Recognition of a DUF4878 Protein by a Designed Nanobody

The starting design was a 112-residue nanobody directed at a DUF4878 domain-containing protein from Colwelliaceae. Every structure and every effect on binding described here was computed, and none was measured. Residues are numbered sequentially along each chain, not by an antibody scheme.

Target sequence: MMIPLVRNMGLLLILSMLYLTTSCTEEVSGASEAEVTIAFFDAIYNQKNINTALSLSSVSFKKDIIKYKTLNNFARRGLNLSFDSVTIDTQRLATTVIDAANIQVTMTVLLTGKRNERIYKEVRKIQLVKKENTWLVNKLLKI

Starting nanobody: EVQLVESGGGLVQAGGSLRLSCVASGITLSTYGVAWYRQPPGNERDWVATIYTRLAEYADSVKGRFTVSRDNAKNTLYLQMNSLEPEDTATYYCWDQRSGIWGQGTLVTVSS

Backbone model:
Amino acid sequence: MMIPLVRNMGLLLILSMLYLTTSCTEEVSGASEAEVTIAFFDAIYNQKNINTALSLSSVSFKKDIIKYKTLNNFARRGLNLSFDSVTIDTQRLATTVIDAANIQVTMTVLLTGKRNERIYKEVRKIQLVKKENTWLVNKLLKI
Amino acid sequence: EVQLVESGGGLVQAGGSLRLSCVASGITLSTYGVAWYRQPPGNERDWVATIYTRLAEYADSVKGRFTVSRDNAKNTLYLQMNSLEPEDTATYYCWDQRSGIWGQGTLVTVSS
């Protein structure tokens, strides 16, 4: 009688602790591919913070970004876009499931921004990968 | 009329805490990025923190001390600032990424 009650009480406590840990983990690891894409370009053009952009990138893509040495060089030469600030819209183009732990998504990104007092709209395509329930920007794709 | 209005600024001693609010009217704050920026006296405007739907990002200088949050029912963005330093002295602005609209700012002064 005590063992079943203690087991049920222990299960409830484990579920309660699982809720707390799952809630924290899901909030960090539950960001959508659209949200990660928006945050990546926001970091480059609005926040002007390379560390945030790197934190949203896969290991291989971090290496590509770092080769440009500065955020401005990456924006101008890597993305071939120079803006004072941008608004960002996304659309999922394709999903590829390699296996349960490896999913890839292609996103079309519309950047609306100002340069020299004029408004420009530019389109880029990117690939994201999902690793350990976390979306990361993996590479730039050709338009 | 579309407005973002910051409040909660003031004078605080180093080590203290302060909570800023940004109330939106005429628009709904974007789920795609609502941010705090700050402009120290005589300096350029710097990014502080941004909150999306499930993601929050912080400038390195405030990470661990500041927390950004939002209350969608009140259409309000918050910045909780703890362990304040004199270097945090600035006019703080909220910004909605989707609309591109800035608030008018609220001054925070941190005395040593």

The nanobody's CDR2 lay along a target helix, where its Tyr52 rested against target Glu35, Ile38 and Ala39 and hydrogen-bonded to target Asp42 and Gln47. The backbones of binder Thr53, Arg54 and Leu55 formed hydrogen bonds to target Glu35, and binder Thr50 formed one to target Gln47. Framework residues Tyr37, Trp47 and Asp60 met the target between Asn46 and Asn51. Tyr32 of CDR1 touched target Ile38, while Gln97 and Arg98 of CDR3 reached target Thr87 and Asp89. Each step was compared with the baseline, the best design up to that point.

Step 1. Q97N ranked worse than the starting design. Binder Gln97 had leaned on target Thr87, whereas asparagine, one methylene shorter, hydrogen-bonded to target Asp42 instead. The new bond apparently did not repay the lost packing, and glutamine stayed.

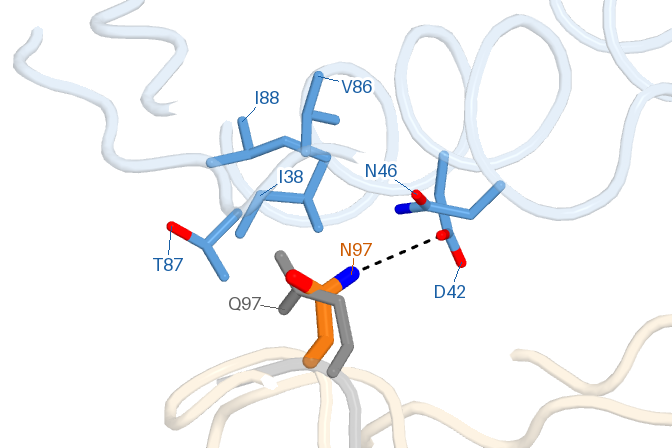
Q97N is shown near target Asp42 and Thr87, with the old side chain gray, the new one orange and target residues blue. Each close-up shows one of several predicted models, with close polar atoms joined by dashes; a bond that most other predictions lack is treated as absent in the text.

Step 2. With Y52F the design ranked far worse and could not be placed reliably on the target. Phenylalanine keeps the ring but lacks the hydroxyl that bonded to target Asp42 and Gln47, which suggests that those bonds helped anchor the nanobody.

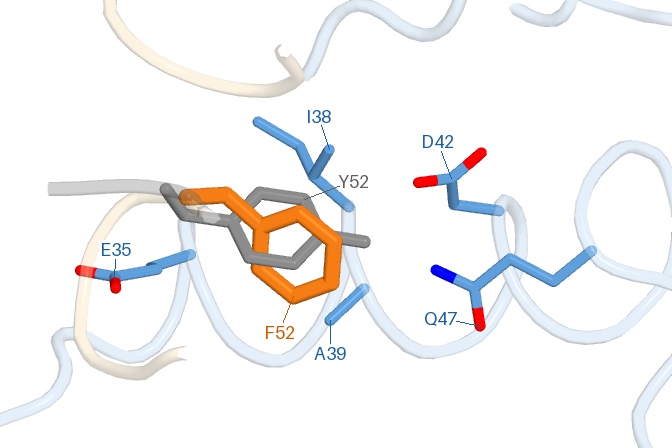
Y52F is overlaid on the earlier design's pose, beside target Ile38, Asp42 and Gln47.

Step 3. Q97K ranked far worse. Lysine exchanged the contact with target Thr87 for a salt bridge to target Asp42. Binder Tyr32 gained a hydrogen bond to the backbone of target Ile88, while binder Trp95 lost touch with target Asn46. Like asparagine, lysine had left the target strand for an acid already engaged by binder Tyr52, seemingly a poor trade.

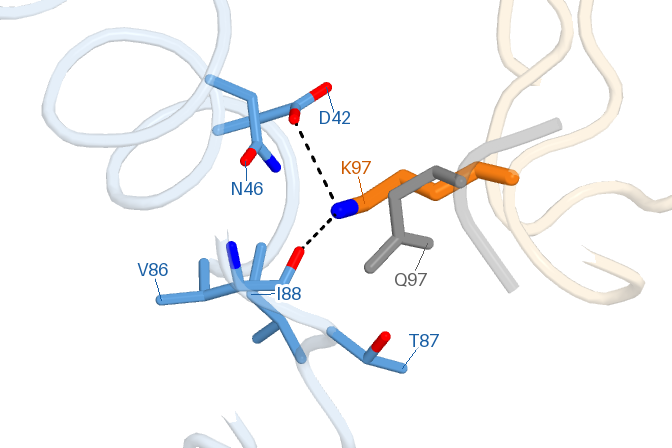
Q97K is shown with target Asp42, Asn46 and Thr87.

Step 4. The combination T53R+L55Y+Q97L ranked far worse, and no dependable complex emerged. Two larger side chains entered the turn that held target Glu35, and a purely hydrocarbon one replaced the amide beside target Thr87. Crowding of the turn is plausible, but no single mutation could be blamed.

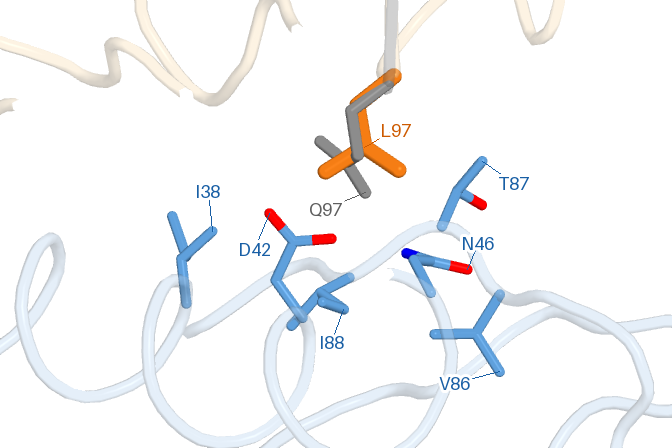
Q97L is overlaid on the earlier design's pose, near target Asp42, Thr87 and Ile88.

Step 5. Y32L+V34A+A56I ranked better and became the baseline. Binder Leu32 lay against target Ile38 as the tyrosine had, a natural pairing of aliphatic groups. Binder positions 34 and 56 had no lasting contact with the target before or after. Elsewhere, binder Tyr37 and Leu55 gained packing against target Asn46 and Ala31, respectively. Binder Asp60 lost its hydrogen bond to target Asn51, and binder Arg98 its salt bridge to target Asp89. The nanobody may have settled a little differently, but the gain belonged to the mutations as a set.

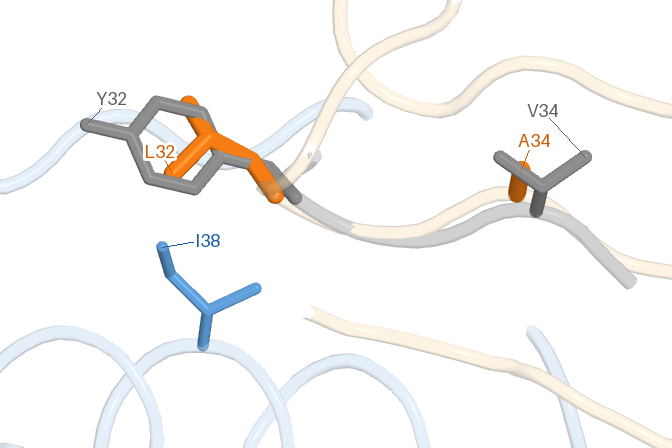
Y32L and V34A are shown with target Ile38.

Step 6. Against the new baseline, L32F+T50S+Y52K ranked far worse, with no trustworthy placement. The mutations altered the binder's contact with target Ile38 and its hydrogen-bonding partners for target Gln47. Given step 2, the loss of binder Tyr52 was the likeliest cause, although it was not isolated here.

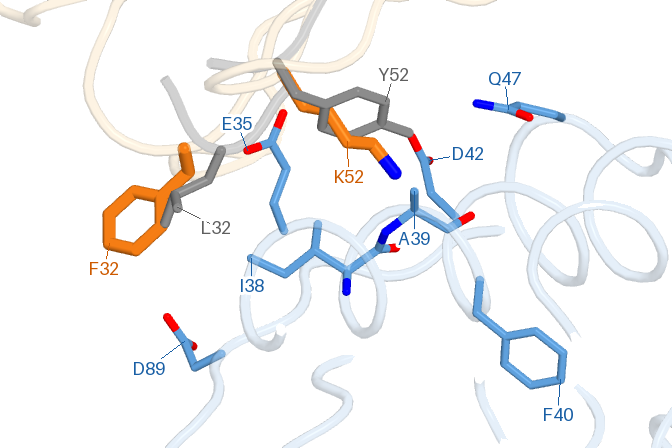
Y52K and L32F are overlaid on the earlier design's pose, among target Ile38, Asp42 and Gln47.

Step 7. L32F+T53S+S99G ranked far worse. Binder Phe32 still met target Ile38, binder Ser53 kept the backbone bond to target Glu35, and the glycine gave up only a glancing contact with target Thr87. Binder Arg54 gained a hydrogen bond to the backbone of target Gly30, as binder Leu55 parted from target Ala31. These modest shifts did not explain so large a drop.

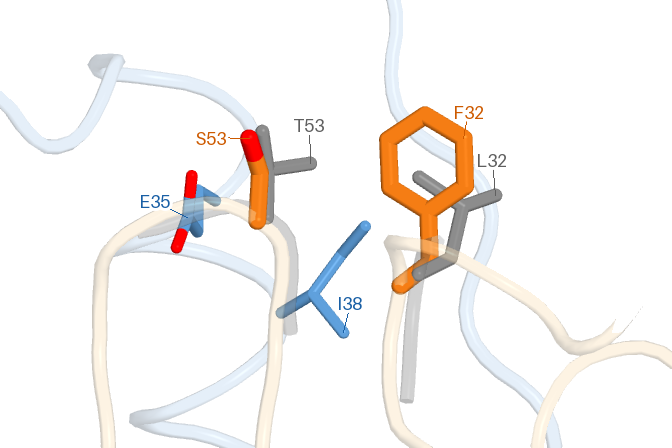
L32F and T53S are shown with target Glu35 and Ile38.

Step 8. The single mutation T53I ranked far worse and left the binding mode uncertain. Binder Thr53 had bonded to target Glu35 through its backbone, yet its side chain evidently mattered. Isoleucine retains the branching but adds bulk and drops the hydroxyl, and either change might have disturbed the turn.

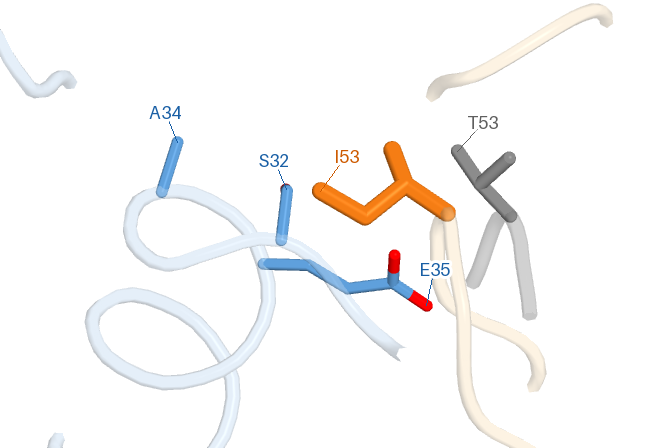
T53I is overlaid on the earlier design's pose, near target Ser32, Ala34 and Glu35.

Step 9. With L55W+S99D+G100L the design ranked far worse and had no reliable orientation. Binder Leu55 had nestled among target Ala31, Glu35 and Val36, where an indole may not fit. Binder Ser99 and Gly100 had only grazed target Thr87, but their mutations could also have contributed.

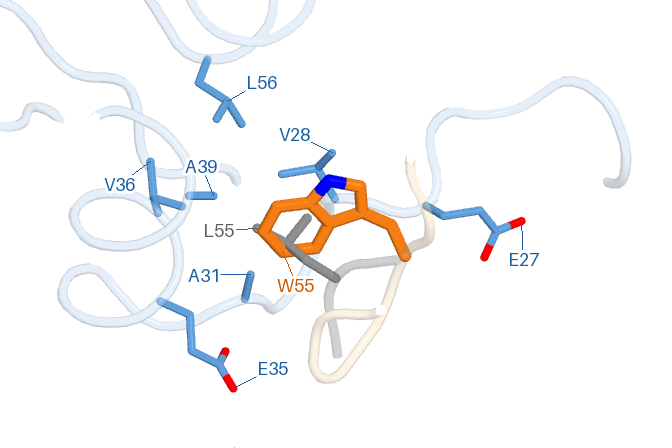
L55W is shown with target Ala31, Glu35 and Val36.

Step 10. Y52F, repeated on the current baseline, again ranked far worse. Once more the complex could not be modelled with confidence, so the mutations of step 5 had apparently not relieved the need for a hydroxyl facing target Asp42 and Gln47.

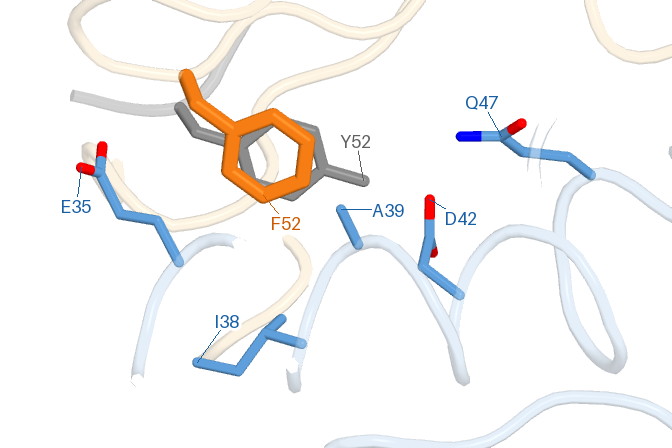
Y52F is shown with target Ala39, Asp42 and Gln47.

Step 11. Y52M+T53R+L55H ranked far worse, yielding no credible arrangement of the two proteins. Methionine offered neither the ring nor the hydroxyl of binder Tyr52, and the other mutations remodelled the turn around target Glu35. Their separate effects remained unknown.

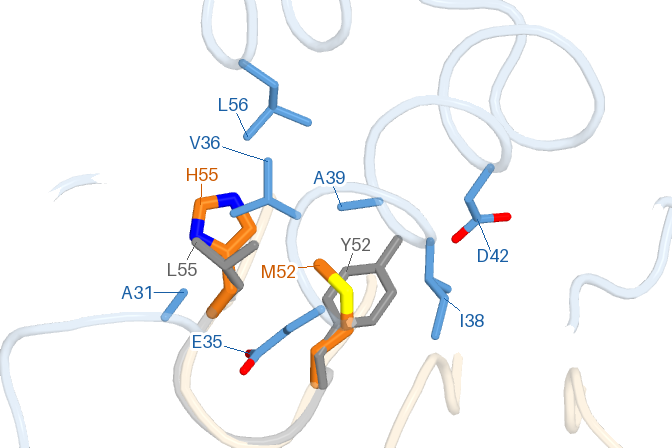
Y52M and L55H are overlaid on the earlier design's pose, near target Ala31, Glu35 and Asp42.

Step 12. E57L ranked better and was carried into the baseline. Binder Glu57 had rested against target Thr52, whereas leucine only brushed target Ala39, Thr52 and Leu56. The hydrogen bond from binder Asp60 to target Asn51 returned. With such light packing, the benefit may have come from removing a charge beside a largely nonpolar patch.

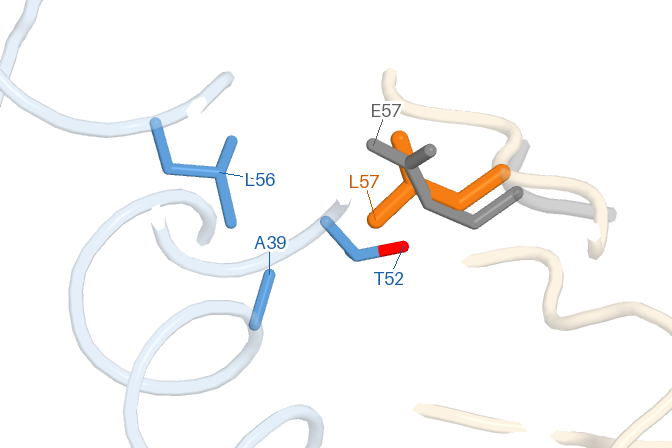
E57L is shown with target Ala39, Thr52 and Leu56.

Step 13. G100N ranked about level with this baseline and was not kept. Asparagine made firmer contact with target Thr87 than glycine had, and binder Leu57 settled against target Thr52, but binder Trp95 lost its contact with target Asn46. The gains and the loss may have cancelled.

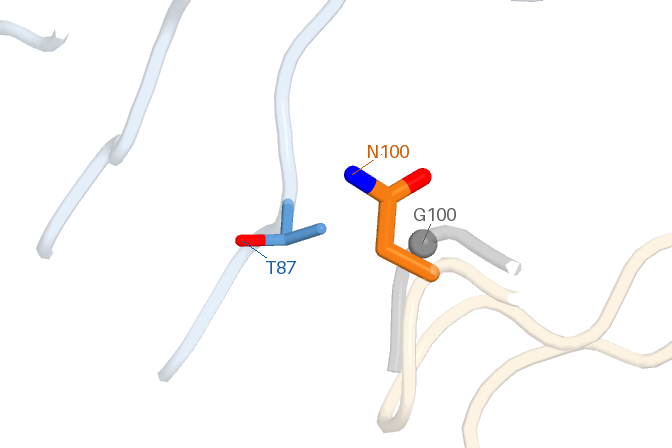
G100N is shown beside target Thr87.

Step 14. With R54D the design ranked worse. Aspartate preserved the backbone bond to target Glu35 but lost arginine's contact with target Gly30 and brought a negative charge close to that glutamate. Repulsion probably outweighed any benefit from new packing between binder Leu57 and target Thr52.

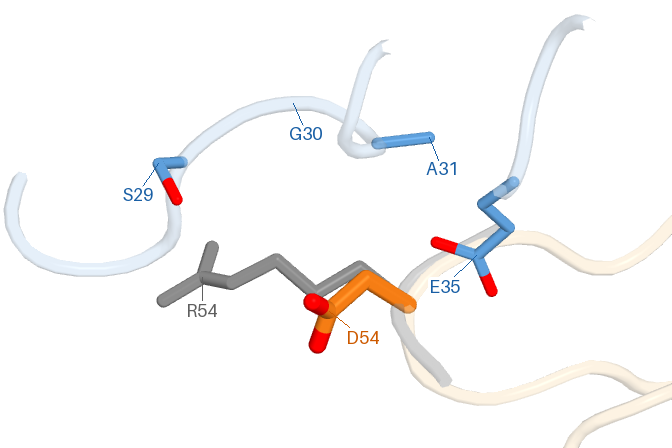
R54D is shown with target Gly30 and Glu35.

Step 15. R54K left the ranking essentially unchanged, and arginine stayed. Lysine also kept the backbone bond to target Glu35 and lost the contact with target Gly30. That loss thus seemed harmless, strengthening the case that charge had been aspartate's problem.

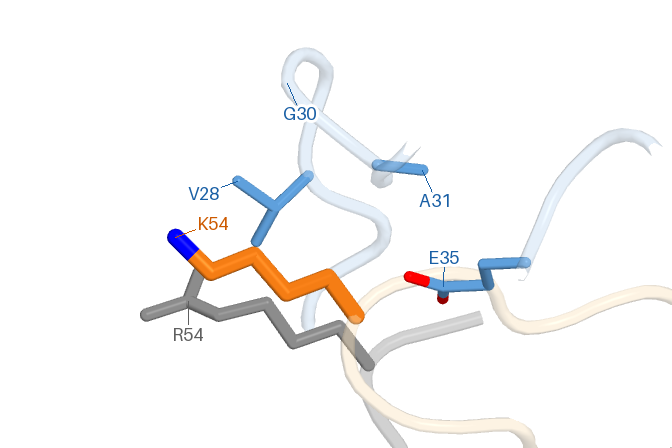
R54K is shown with target Val28, Gly30 and Glu35.

Step 16. R54H ranked on a par with the baseline and was not adopted. Histidine lay against target Gly30 and Ala31 and added a side-chain hydrogen bond to the backbone one with target Glu35, while binder Tyr52 lost contact with target Ile38. The extra interactions brought no net advantage.

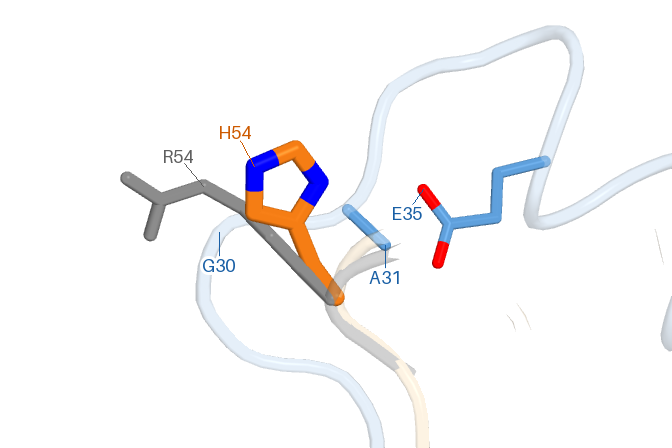
R54H is shown with target Gly30, Ala31 and Glu35.

The best design was that of step 12, carrying Y32L+V34A+A56I+E57L. It ranked far better than the start, and its interface was predicted with confidence.

Final nanobody: EVQLVESGGGLVQAGGSLRLSCVASGITLSTLGAAWYRQPPGNERDWVATIYTRLILYADSVKGRFTVSRDNAKNTLYLQMNSLEPEDTATYYCWDQRSGIWGQGTLVTVSS

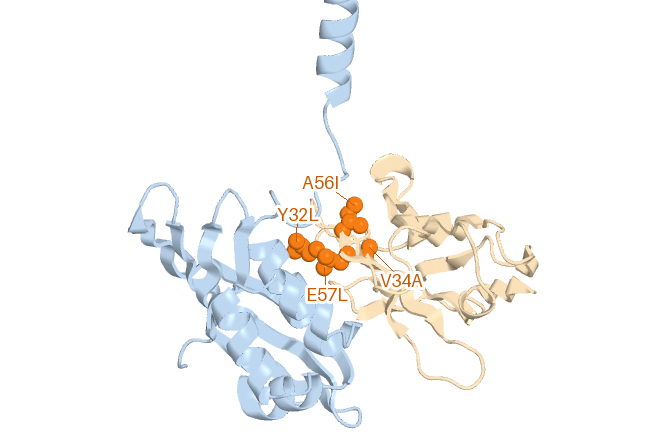
The final complex is shown with the target pale blue, the binder pale orange and the side chains that differ from the start as orange spheres.

For this target, the predictions favored a tyrosine at binder position 52, with its ring on the helix and its hydroxyl toward target Asp42 and Gln47. They also favored a CDR2 turn whose backbone held target Glu35, with threonine at 53 and arginine, lysine or histidine at 54. Leucine stayed at 55, though its alternatives were tested only in combinations. Glutamine was preferred at binder position 97, where it finally lay against target Thr87 and Ile88 and bonded to the latter's backbone. Binder Tyr37, Trp47, Thr50, Asp60 and Trp95 completed the interface but were never varied individually.

The predicted gains came from around this core: leucine in place of glutamate at binder position 57, and Leu32, Ala34 and Ile56 taken together. The predictions argued against removing the hydroxyl at binder position 52, placing isoleucine at 53 or an acid at 54, and diverting residue 97 toward target Asp42. An added hydrogen bond or salt bridge was not in itself enough to make a design rank better.